# Nanobody mutations against a 2'-5' RNA ligase superfamily protein

The target is a 2'-5' RNA ligase superfamily protein from Chitinophagaceae.

Target sequence: MEIPTIMGHQLTDRAVNTLNRYRLMAYPDMETELIIQAEQQYMQRRYRTALPVQPTGIVVAEFMAREDMEATLIRWMHRIISIQPSFRVNIQGFGALSSKQLYMRVQEQQPFQQLAGAMQVVDQYIRSYDCPPAKRFTHPCLPLTEAVPDEEFEKVVLEYAGRKLNLSFEVKELLLIRNRHAAETGKQINLFRLQPDRI

Starting nanobody, numbered sequentially along the chain: QVKLQQSGGGLVQPGGSLRLSCAASESLSDFYLMGWYRQAPGNQRELVATITSEGYLNYADSVKGRFTISRDNAKNTVYLQMNNLEPGDTAVYYCNLEDDTDYSFTRTYWGQGTQVTVSS

The predicted pose of the binder on its target:
Amino acid sequence: MEIPTIMGHQLTDRAVNTLNRYRLMAYPDMETELIIQAEQQYMQRRYRTALPVQPTGIVVAEFMAREDMEATLIRWMHRIISIQPSFRVNIQGFGALSSKQLYMRVQEQQPFQQLAGAMQVVDQYIRSYDCPPAKRFTHPCLPLTEAVPDEEFEKVVLEYAGRKLNLSFEVKELLLIRNRHAAETGKQINLFRLQPDRI
Amino acid sequence: QVKLQQSGGGLVQPGGSLRLSCAASESLSDFYLMGWYRQAPGNQRELVATITSEGYLNYADSVKGRFTISRDNAKNTVYLQMNNLEPGDTAVYYCNLEDDTDYSFTRTYWGQGTQVTVSS
Repeated sequence: MEIPTIMGHQLTDRAVNTLNRYRLMAYPDMETELIIQAEQQYMQRRYRTALPVQPTGIVVAEFMAREDMEATLIRWMHRIISIQPSFRVNIQGFGALSSKQLYMRVQEQQPFQQLAGAMQVVDQYIRSYDCPPAKRFTHPCLPLTEAVPDEEFEKVVLEYAGRKLNLSFEVKELLLIRNRHAAETGKQINLFRLQPDRI
Repeated sequence: QVKLQQSGGGLVQPGGSLRLSCAASESLSDFYLMGWYRQAPGNQRELVATITSEGYLNYADSVKGRFTISRDNAKNTVYLQMNNLEPGDTAVYYCNLEDDTDYSFTRTYWGQGTQVTVSS
């Protein structure tokens, strides 16, 4: 696809371009997701938290780009991700943010940091086309709730300080989720397989 | 710890204008994304306009050419100038800031909301 530079406007004009939000996600397996959903349903019943409209996952990378860049980004991500090893994730314990969101603690940091580093080529590409810098994530976590109601938050923190959670799953694939208009439900537009373990 | 104080809004006739303000308790340079969302009764909260720390603008199609997002870093304030208002713009408007953080999910901060009513 050629962009005419003499006769018309470039799609890179910041004032008129629409950028989609893209998230590269690691999702738990089905058995783990069911356990997480049961916890989220408990939170809804007990503390009136909202149920999520989509399954929860670990964000590996997030960036903004025009839709016409999507095919090139997917080709690059295939090349990058296909040589990365699959790895196991262990979930132990809970945390809370000042935004009153709860999350589950991911024990393995280095595999996610390696994936974030591997995505640097994506950052270089989008910046060369006048897109915002990619958002880097070096602290993996798995969201449990949106903001807990203010009147319930102290109770939630107290209960969850003593609550035990031990989950484990393998990350064998990453999903690319596109959000048009950033605030809406995202759509899976691609799947990337990591290298299986070699024995 | 981040507090967002919204101001502006109110009742306006179709074709009128309003300016919404959102003052942050911290420097705007500490945030990755700043923006405005709106929610009409019975609807999901929808994006209206955003501006990144680098100055990238994004608008919902329904407001392009009528609304302008801007910021004043000296006042730590994000603005939404709304022109040629239509009854369909009636909603509670929320400002939103996203933290520039290393977490694998976004820390977000919301203003208290302000009602905009466009009477037909």

All structures and binding outcomes here are predictions from modeled interfaces, not measurements.

## L to I at position 33, D to H at 102, S to Y at 104

This CDR1 and CDR3 mutant is predicted to impair binding relative to the starting design. Originally, L33 touches target M64, while D102 and S104 form backbone hydrogen bonds with the target loop around H139. S104 also fits against target V59, F137 and P140, where tyrosine may be too bulky. The mutant has no reliable pose to confirm this.

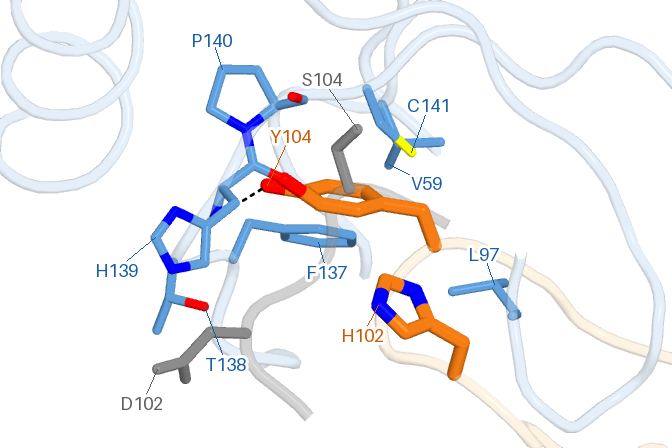
S to Y at 104 and D to H at 102 near target V59, T138 and H139, with old side chains gray, new ones orange and target residues blue. Only one of the repeated predictions is pictured each time, with dashes for its possible hydrogen bonds; the description keeps to bonds found in a majority of the models.

## Y to H at position 103, S to F at 104

A large loss of binding is predicted for this CDR3 pair. Binder Y103 normally lies against target L97 and H139. Histidine offers less nonpolar surface, and phenylalanine again puts a ring in place of the small S104. Either could disturb the loop, but the new contacts cannot be modeled confidently.

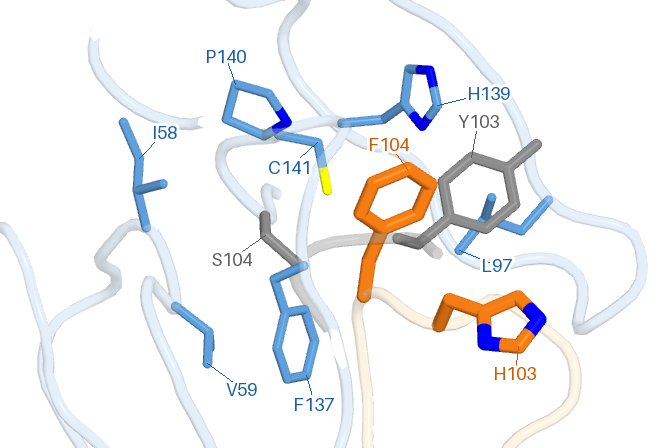
Y to H at 103 and S to F at 104 beside target V59, L97 and H139.

## Y to R at position 56, Y to V at 103

Replacing these CDR2 and CDR3 tyrosines is predicted to be severely damaging. Y56 covers target D130, C131 and P132 and hydrogen-bonds to the C131 backbone. Flexible, charged arginine may be a poor substitute for a ring against proline, and valine shortens the reach toward target L97 and H139. No dependable pose emerges.

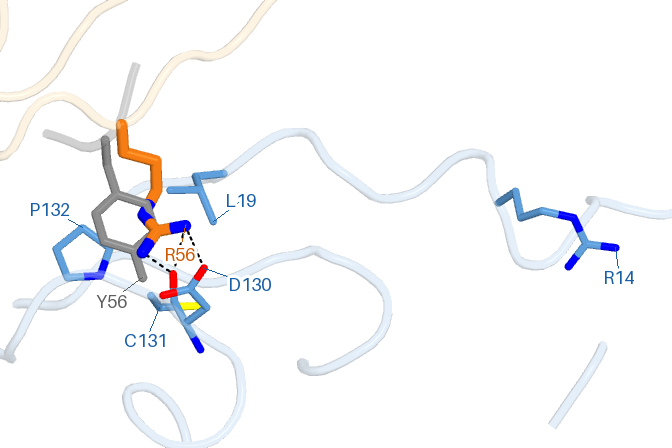
Y to R at 56 near target D130, C131 and P132.

## L to F at position 57, F to P at 105, R to K at 107

Predicted binding falls sharply with these CDR2 and CDR3 mutations. L57 only grazes target N17, and R107 rests on target L97, but F105 occupies a largely nonpolar patch of target L97, Q101, C141 and P143. Proline would fill less of it and constrain the backbone, a plausible cause, though the mutant's placement is uncertain.

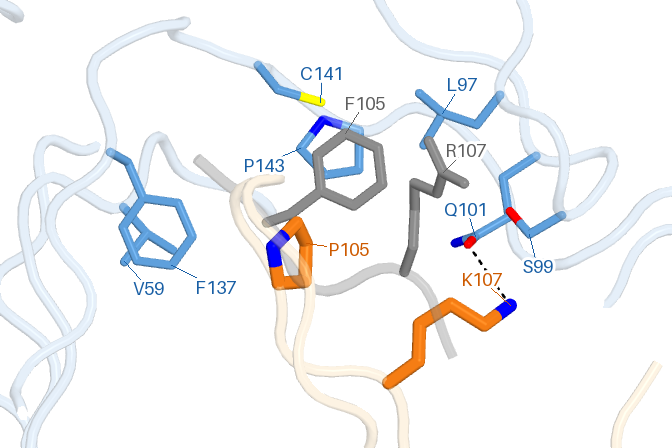
F to P at 105 and R to K at 107 near target L97, Q101, C141 and P143.

## Y to R at position 56, T to S at 108

This mutant is also predicted to impair binding greatly, and it lacks a credible pose. T108 in CDR3 has only marginal contact with target S99 and Q101, and serine is a conservative replacement. Suspicion therefore falls on losing the Y56 ring from target C131 and P132, although that mutation is never tested alone.

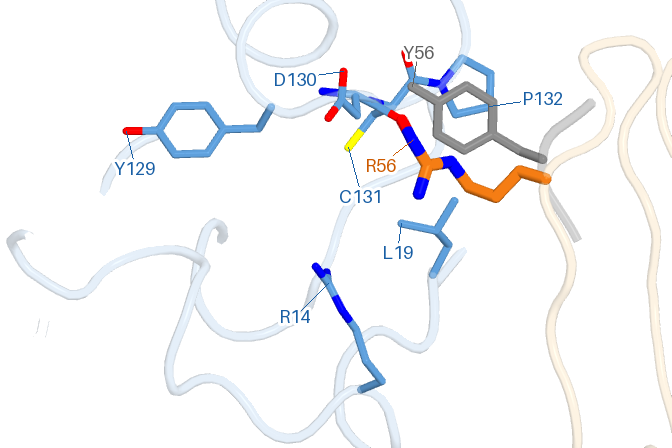
Y to R at 56 beside target Y129, D130, C131 and P132.

## T to R at position 106

This single CDR3 mutation is predicted to improve binding, and the mutant becomes the running best. Threonine scarcely reaches the target, whereas arginine forms a salt bridge with target E62 and lies along target K135. Binder D102 gains a salt bridge to that lysine, and binder E98 no longer has an unfavorable approach to target E62. These gains apparently outweigh the arginine's proximity to the positive target R21 and K135, and the lost packing of binder Y32 and E54.

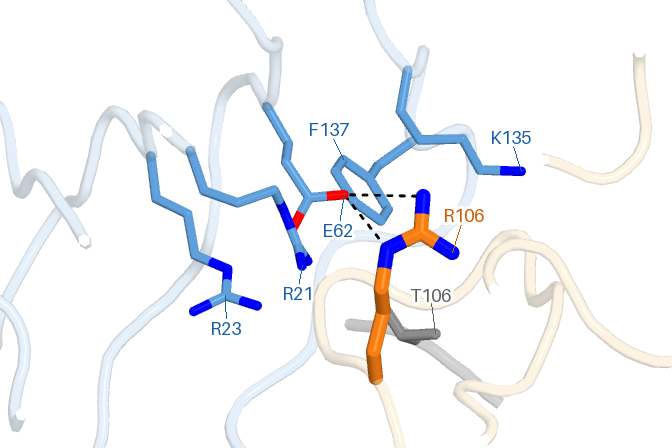
T to R at 106 among target R21, E62 and K135.

## L to F at position 33, D to S at 102, F to R at 105

Against the new running best, these CDR1 and CDR3 mutations are predicted to be highly damaging. Serine cannot keep the D102 salt bridge to target K135, arginine brings charge to the nonpolar patch around target L97, and phenylalanine adds bulk beside target M64. Without a trustworthy pose, each remains only a possible cause.

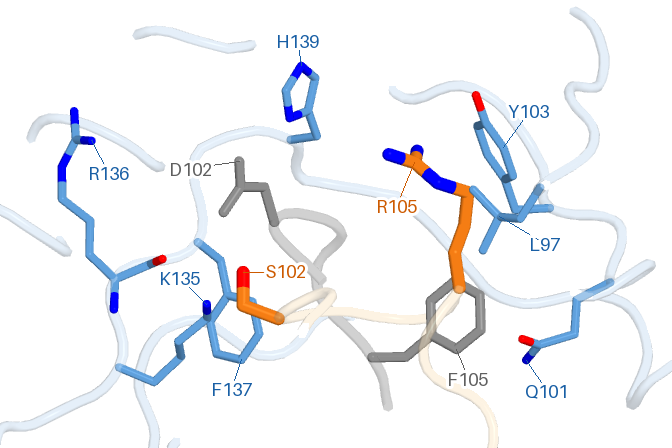
D to S at 102 and F to R at 105, overlaid on the earlier design's pose near target L97, K135 and H139.

## F to I at position 105, R to A at 107

The two CDR3 mutations are predicted to be advantageous and are carried forward. Isoleucine keeps the contacts with target L97, C141 and P143 and trades target Q101 for target Y103, suggesting that the patch needs no aromatic ring. Alanine gives up the hydrogen bond to target Q101 and the salt bridge to target E146 that R107 makes in the running best. Binder R106 is no longer close to the like charge of target K135, but the contacts do not fully explain the gain.

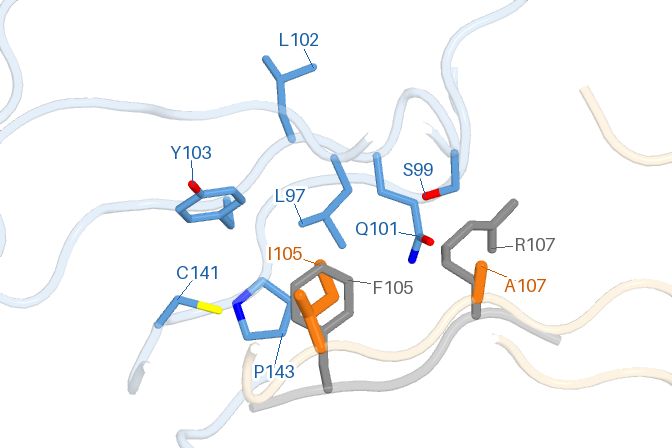
F to I at 105 and R to A at 107 near target L97, Q101, Y103 and P143.

## E to Q at position 98

On its own, this CDR3 mutation is predicted to impair binding severely. E98 forms a salt bridge with R21 on a target strand. Glutamine is similar in size but neutral, and with it the nanobody has no well-defined pose. The negative charge therefore appears to be an important anchor.

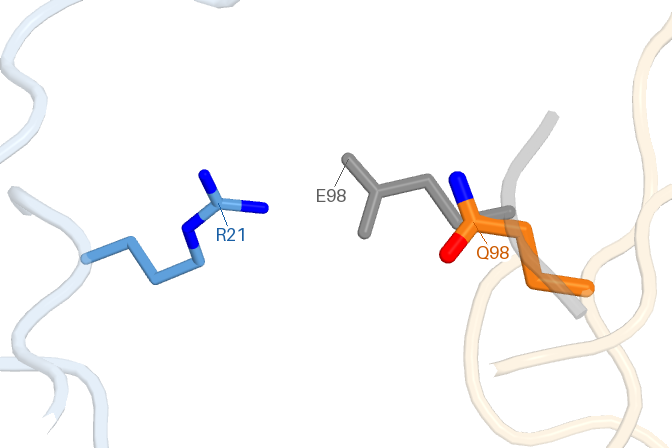
E to Q at 98 beside target R21.

## T to K at position 52, Y to I at 103

The prediction for this CDR2 and CDR3 pair is a steep drop in binding. Lysine touches target P132 as threonine does, while isoleucine retains the tyrosine's contacts with target H139 and C141 and adds target Y103. Binder Y32 also regains target K135. These contacts do not account for the loss.

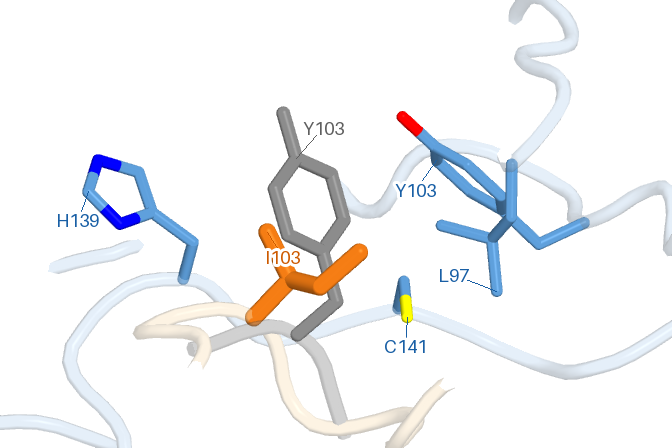
Y to I at binder position 103 near target L97, Y103, H139 and C141.

## L to N at position 33, D to P at 102, Y to E at 109

Together, these CDR1 and CDR3 mutations are predicted to be very damaging, and the pose is unresolved. Proline lacks both the charge that pairs D102 with target K135 and a backbone NH, which could disrupt hydrogen bonding along target T138 and H139. The other mutations put more polar groups where L33 meets target M64 and Y109 meets target S99.

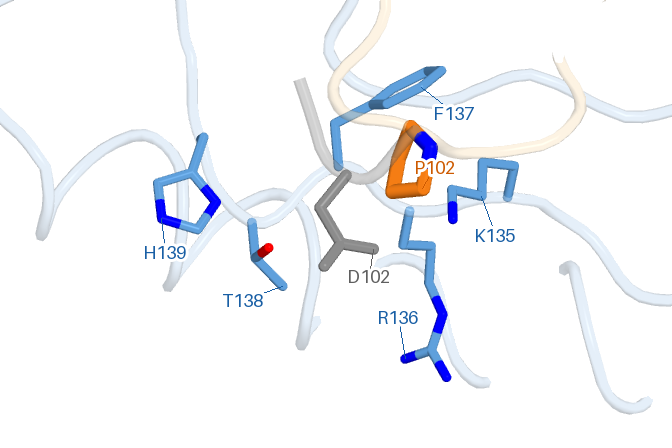
D to P at 102, overlaid on the earlier design's pose near target K135, T138 and H139.

## D to Y at position 102, I to E at 105

Binding is predicted to suffer heavily from this CDR3 pair. Tyrosine removes the charge facing target K135, and glutamate introduces one where isoleucine packs against target L97, Y103, C141 and P143. Burying a carboxylate there is probably costly, though no reliable pose is available to show it.

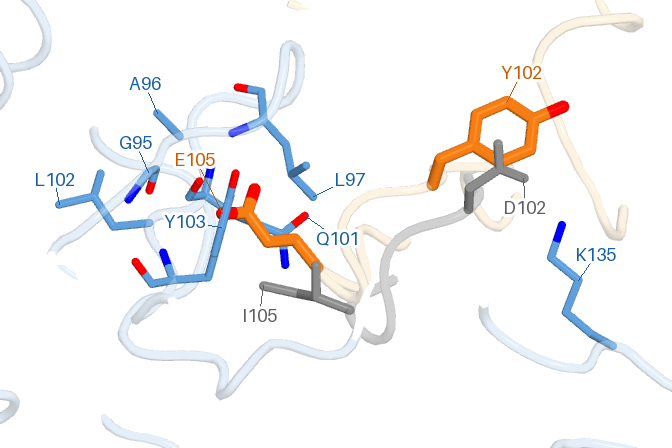
D to Y at 102 and I to E at 105, overlaid on the earlier design's pose near target L97, Y103 and K135.

## E to D at position 54, S to P at 104, R to T at 106

This mutant is predicted to improve binding and becomes the running best. The pose shifts. In CDR2, the shorter D54 largely withdraws from target P133. In CDR3, proline packs against target H139 and C141, replacing the serine's hydrogen bonds to them, and may stiffen the loop. The restored T106 gives up the salt bridge to target E62, avoids repulsion from target R21 and hydrogen-bonds to target Q101 through its backbone.

Binder Y103 now hydrogen-bonds to target E62, while D102 trades its salt bridge with target K135 for packing on target L97. No single mutation can be credited, but arginine at 106 seems useful only in some contexts.

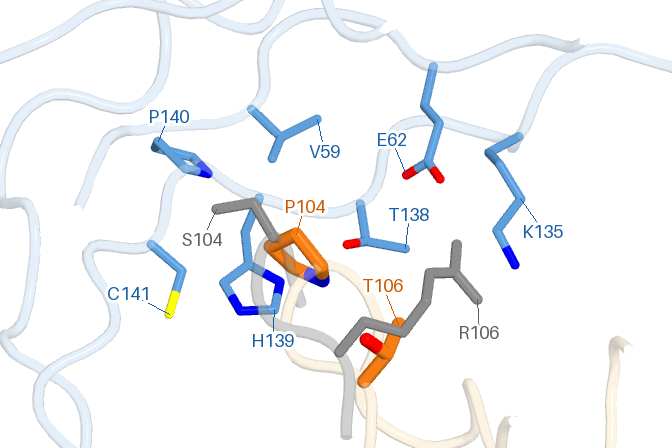
S to P at 104 and R to T at 106 near target E62, H139 and C141.

## Y to G at position 56, D to F at 100, P to T at 104

These CDR2 and CDR3 mutations are predicted to impair binding drastically. Glycine removes the ring covering target C131, P132 and P133, phenylalanine cannot reproduce the D100 salt bridge to target K135, and threonine relaxes the backbone beside target H139 and C141. The pose is too uncertain to separate these effects.

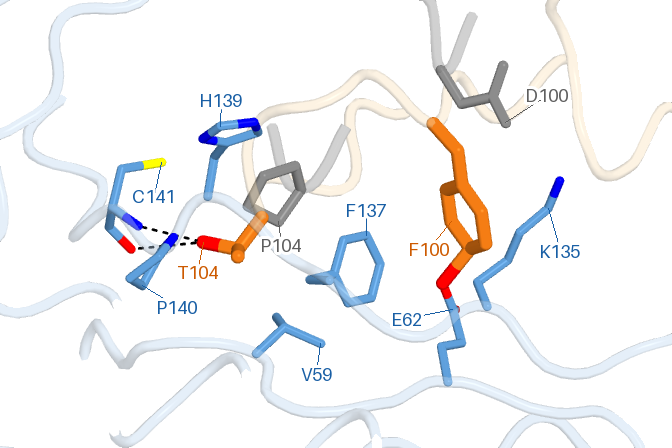
D to F at 100 and P to T at 104 near target K135, H139 and C141.

## D to Y at position 100, Y to S at 103, P to T at 104

Heavy damage to binding is predicted for this CDR3 mutant, which has no convincing pose. It again removes the charge facing target K135 and the proline against target H139. Serine is also probably too short to replace binder Y103, which lies against target E62 and K135 and hydrogen-bonds to the glutamate.

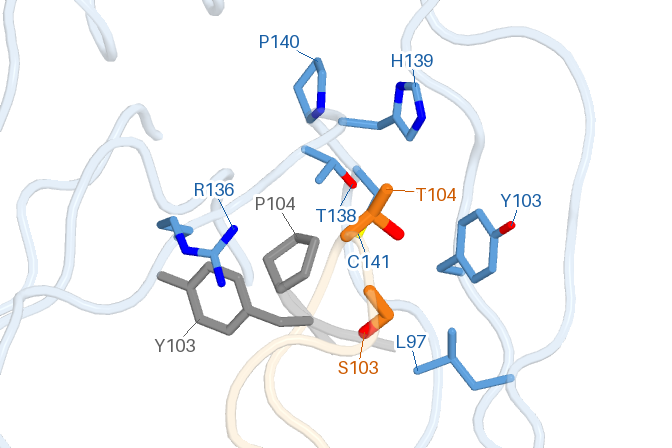
Y to S at 103 and P to T at 104 near target T138, H139 and C141.

## Y to M at position 56, N to K at 58, I to F at 105

This combination is predicted to be strongly damaging. In CDR2, methionine only brushes target L19 and P132. Lysine keeps the N58 hydrogen bond to the target L19 backbone and adds one to target R180, but loses the packing on L19. Binder Y59 and D61 release target T18 and L33 leaves target M64, though framework Y37 gains contacts around target H181. In CDR3, F105 touches the same residues as isoleucine, so the CDR2 mutations are the likelier cause.

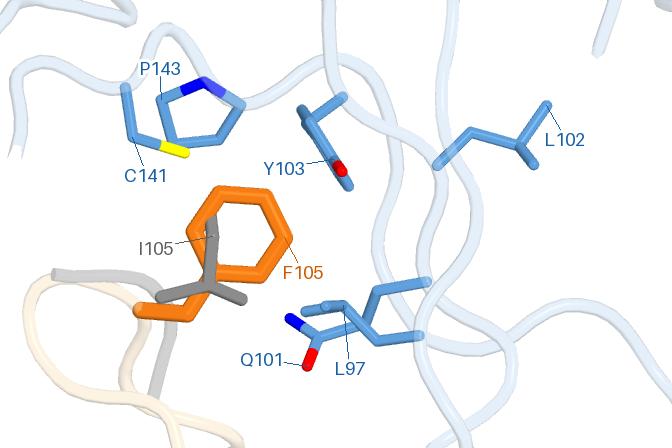
I to F at 105 against target L97, Y103, C141 and P143.

## Y to D at position 32, Y to H at 56, D to H at 100

With a mutation in each CDR, this mutant is predicted to impair binding markedly. D32 forms a salt bridge with target K135 where tyrosine only packs, but H100 loses its predecessor's bridge and makes no stable contact. H56 keeps target P132 but not C131 or P133. The pose shifts, and binder Y103 loses its hydrogen bond to target E62. The relocated salt bridge apparently cannot compensate.

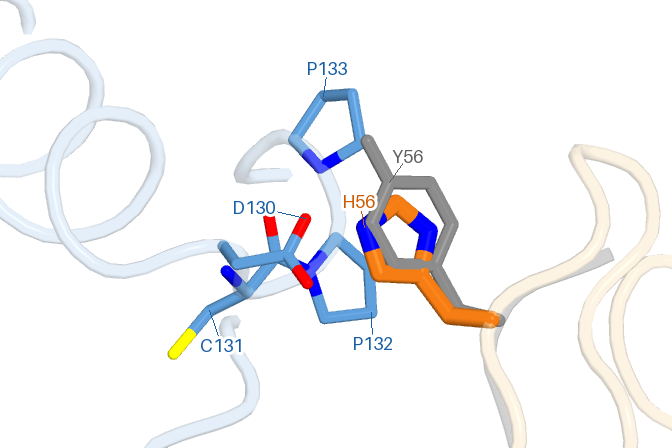
Y to H at 56 near target C131, P132 and P133.

## Y to N at position 32, T to A at 52, D to I at 100

Predicted binding is far weaker for this mutant, which also spans the three CDRs. T52 hardly contacts target P132, but Y32 and D100 both engage target K135. Losing the ring and the negative charge around that lysine is a plausible explanation, though the pose cannot be established.

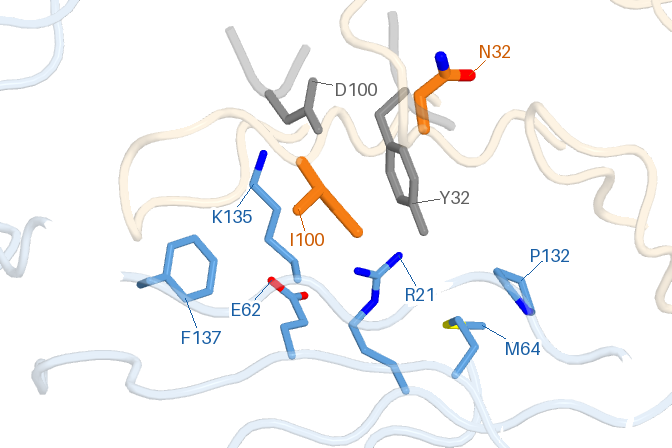
Y to N at 32 and D to I at 100 near target M64, P132 and K135.

## The best design and what the predictions favor

The best design carries E to D at position 54, S to P at 104, F to I at 105 and R to A at 107. It has a confidently modeled interface and is predicted to bind far better than the starting nanobody.

Final sequence: QVKLQQSGGGLVQPGGSLRLSCAASESLSDFYLMGWYRQAPGNQRELVATITSDGYLNYADSVKGRFTISRDNAKNTVYLQMNNLEPGDTAVYYCNLEDDTDYPITATYWGQGTQVTVSS

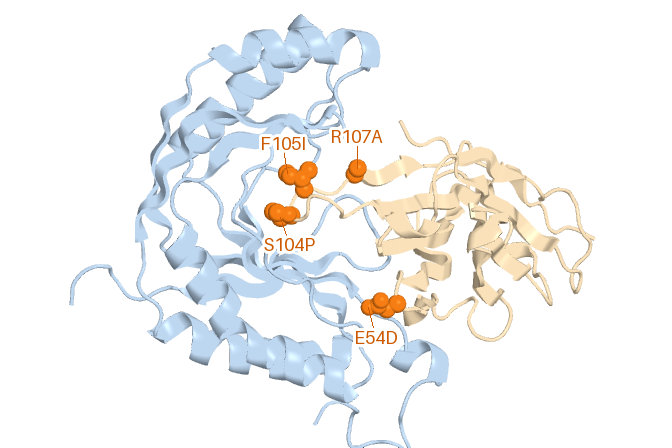
The final complex, with the target pale blue, the binder pale orange and side chains that differ from the start as orange spheres.

The predictions favor a CDR3 that combines charge pairing with compact nonpolar packing. The clearest requirement is a negative charge at binder position 98, facing target R21. Other preferences are inferred from combined mutations: aspartate at 100 for target K135, tyrosine at 103 for target E62, proline or serine at 104 beside target H139, and isoleucine or phenylalanine at 105 for the patch around target L97, C141 and P143. Position 106 can reach target E62 with arginine or bond to target Q101 through a threonine's backbone.

Outside CDR3, the models favor tyrosine at 56 over target C131 to P133, supported by Y32 on target K135, L33 on target M64, and hydrogen bonds from N58, Y59 and D61 to target T18 and L19. They argue against neutralizing E98, replacing Y56, D100, D102 or Y103, putting an aromatic residue or threonine at 104, and placing charge or proline at 105.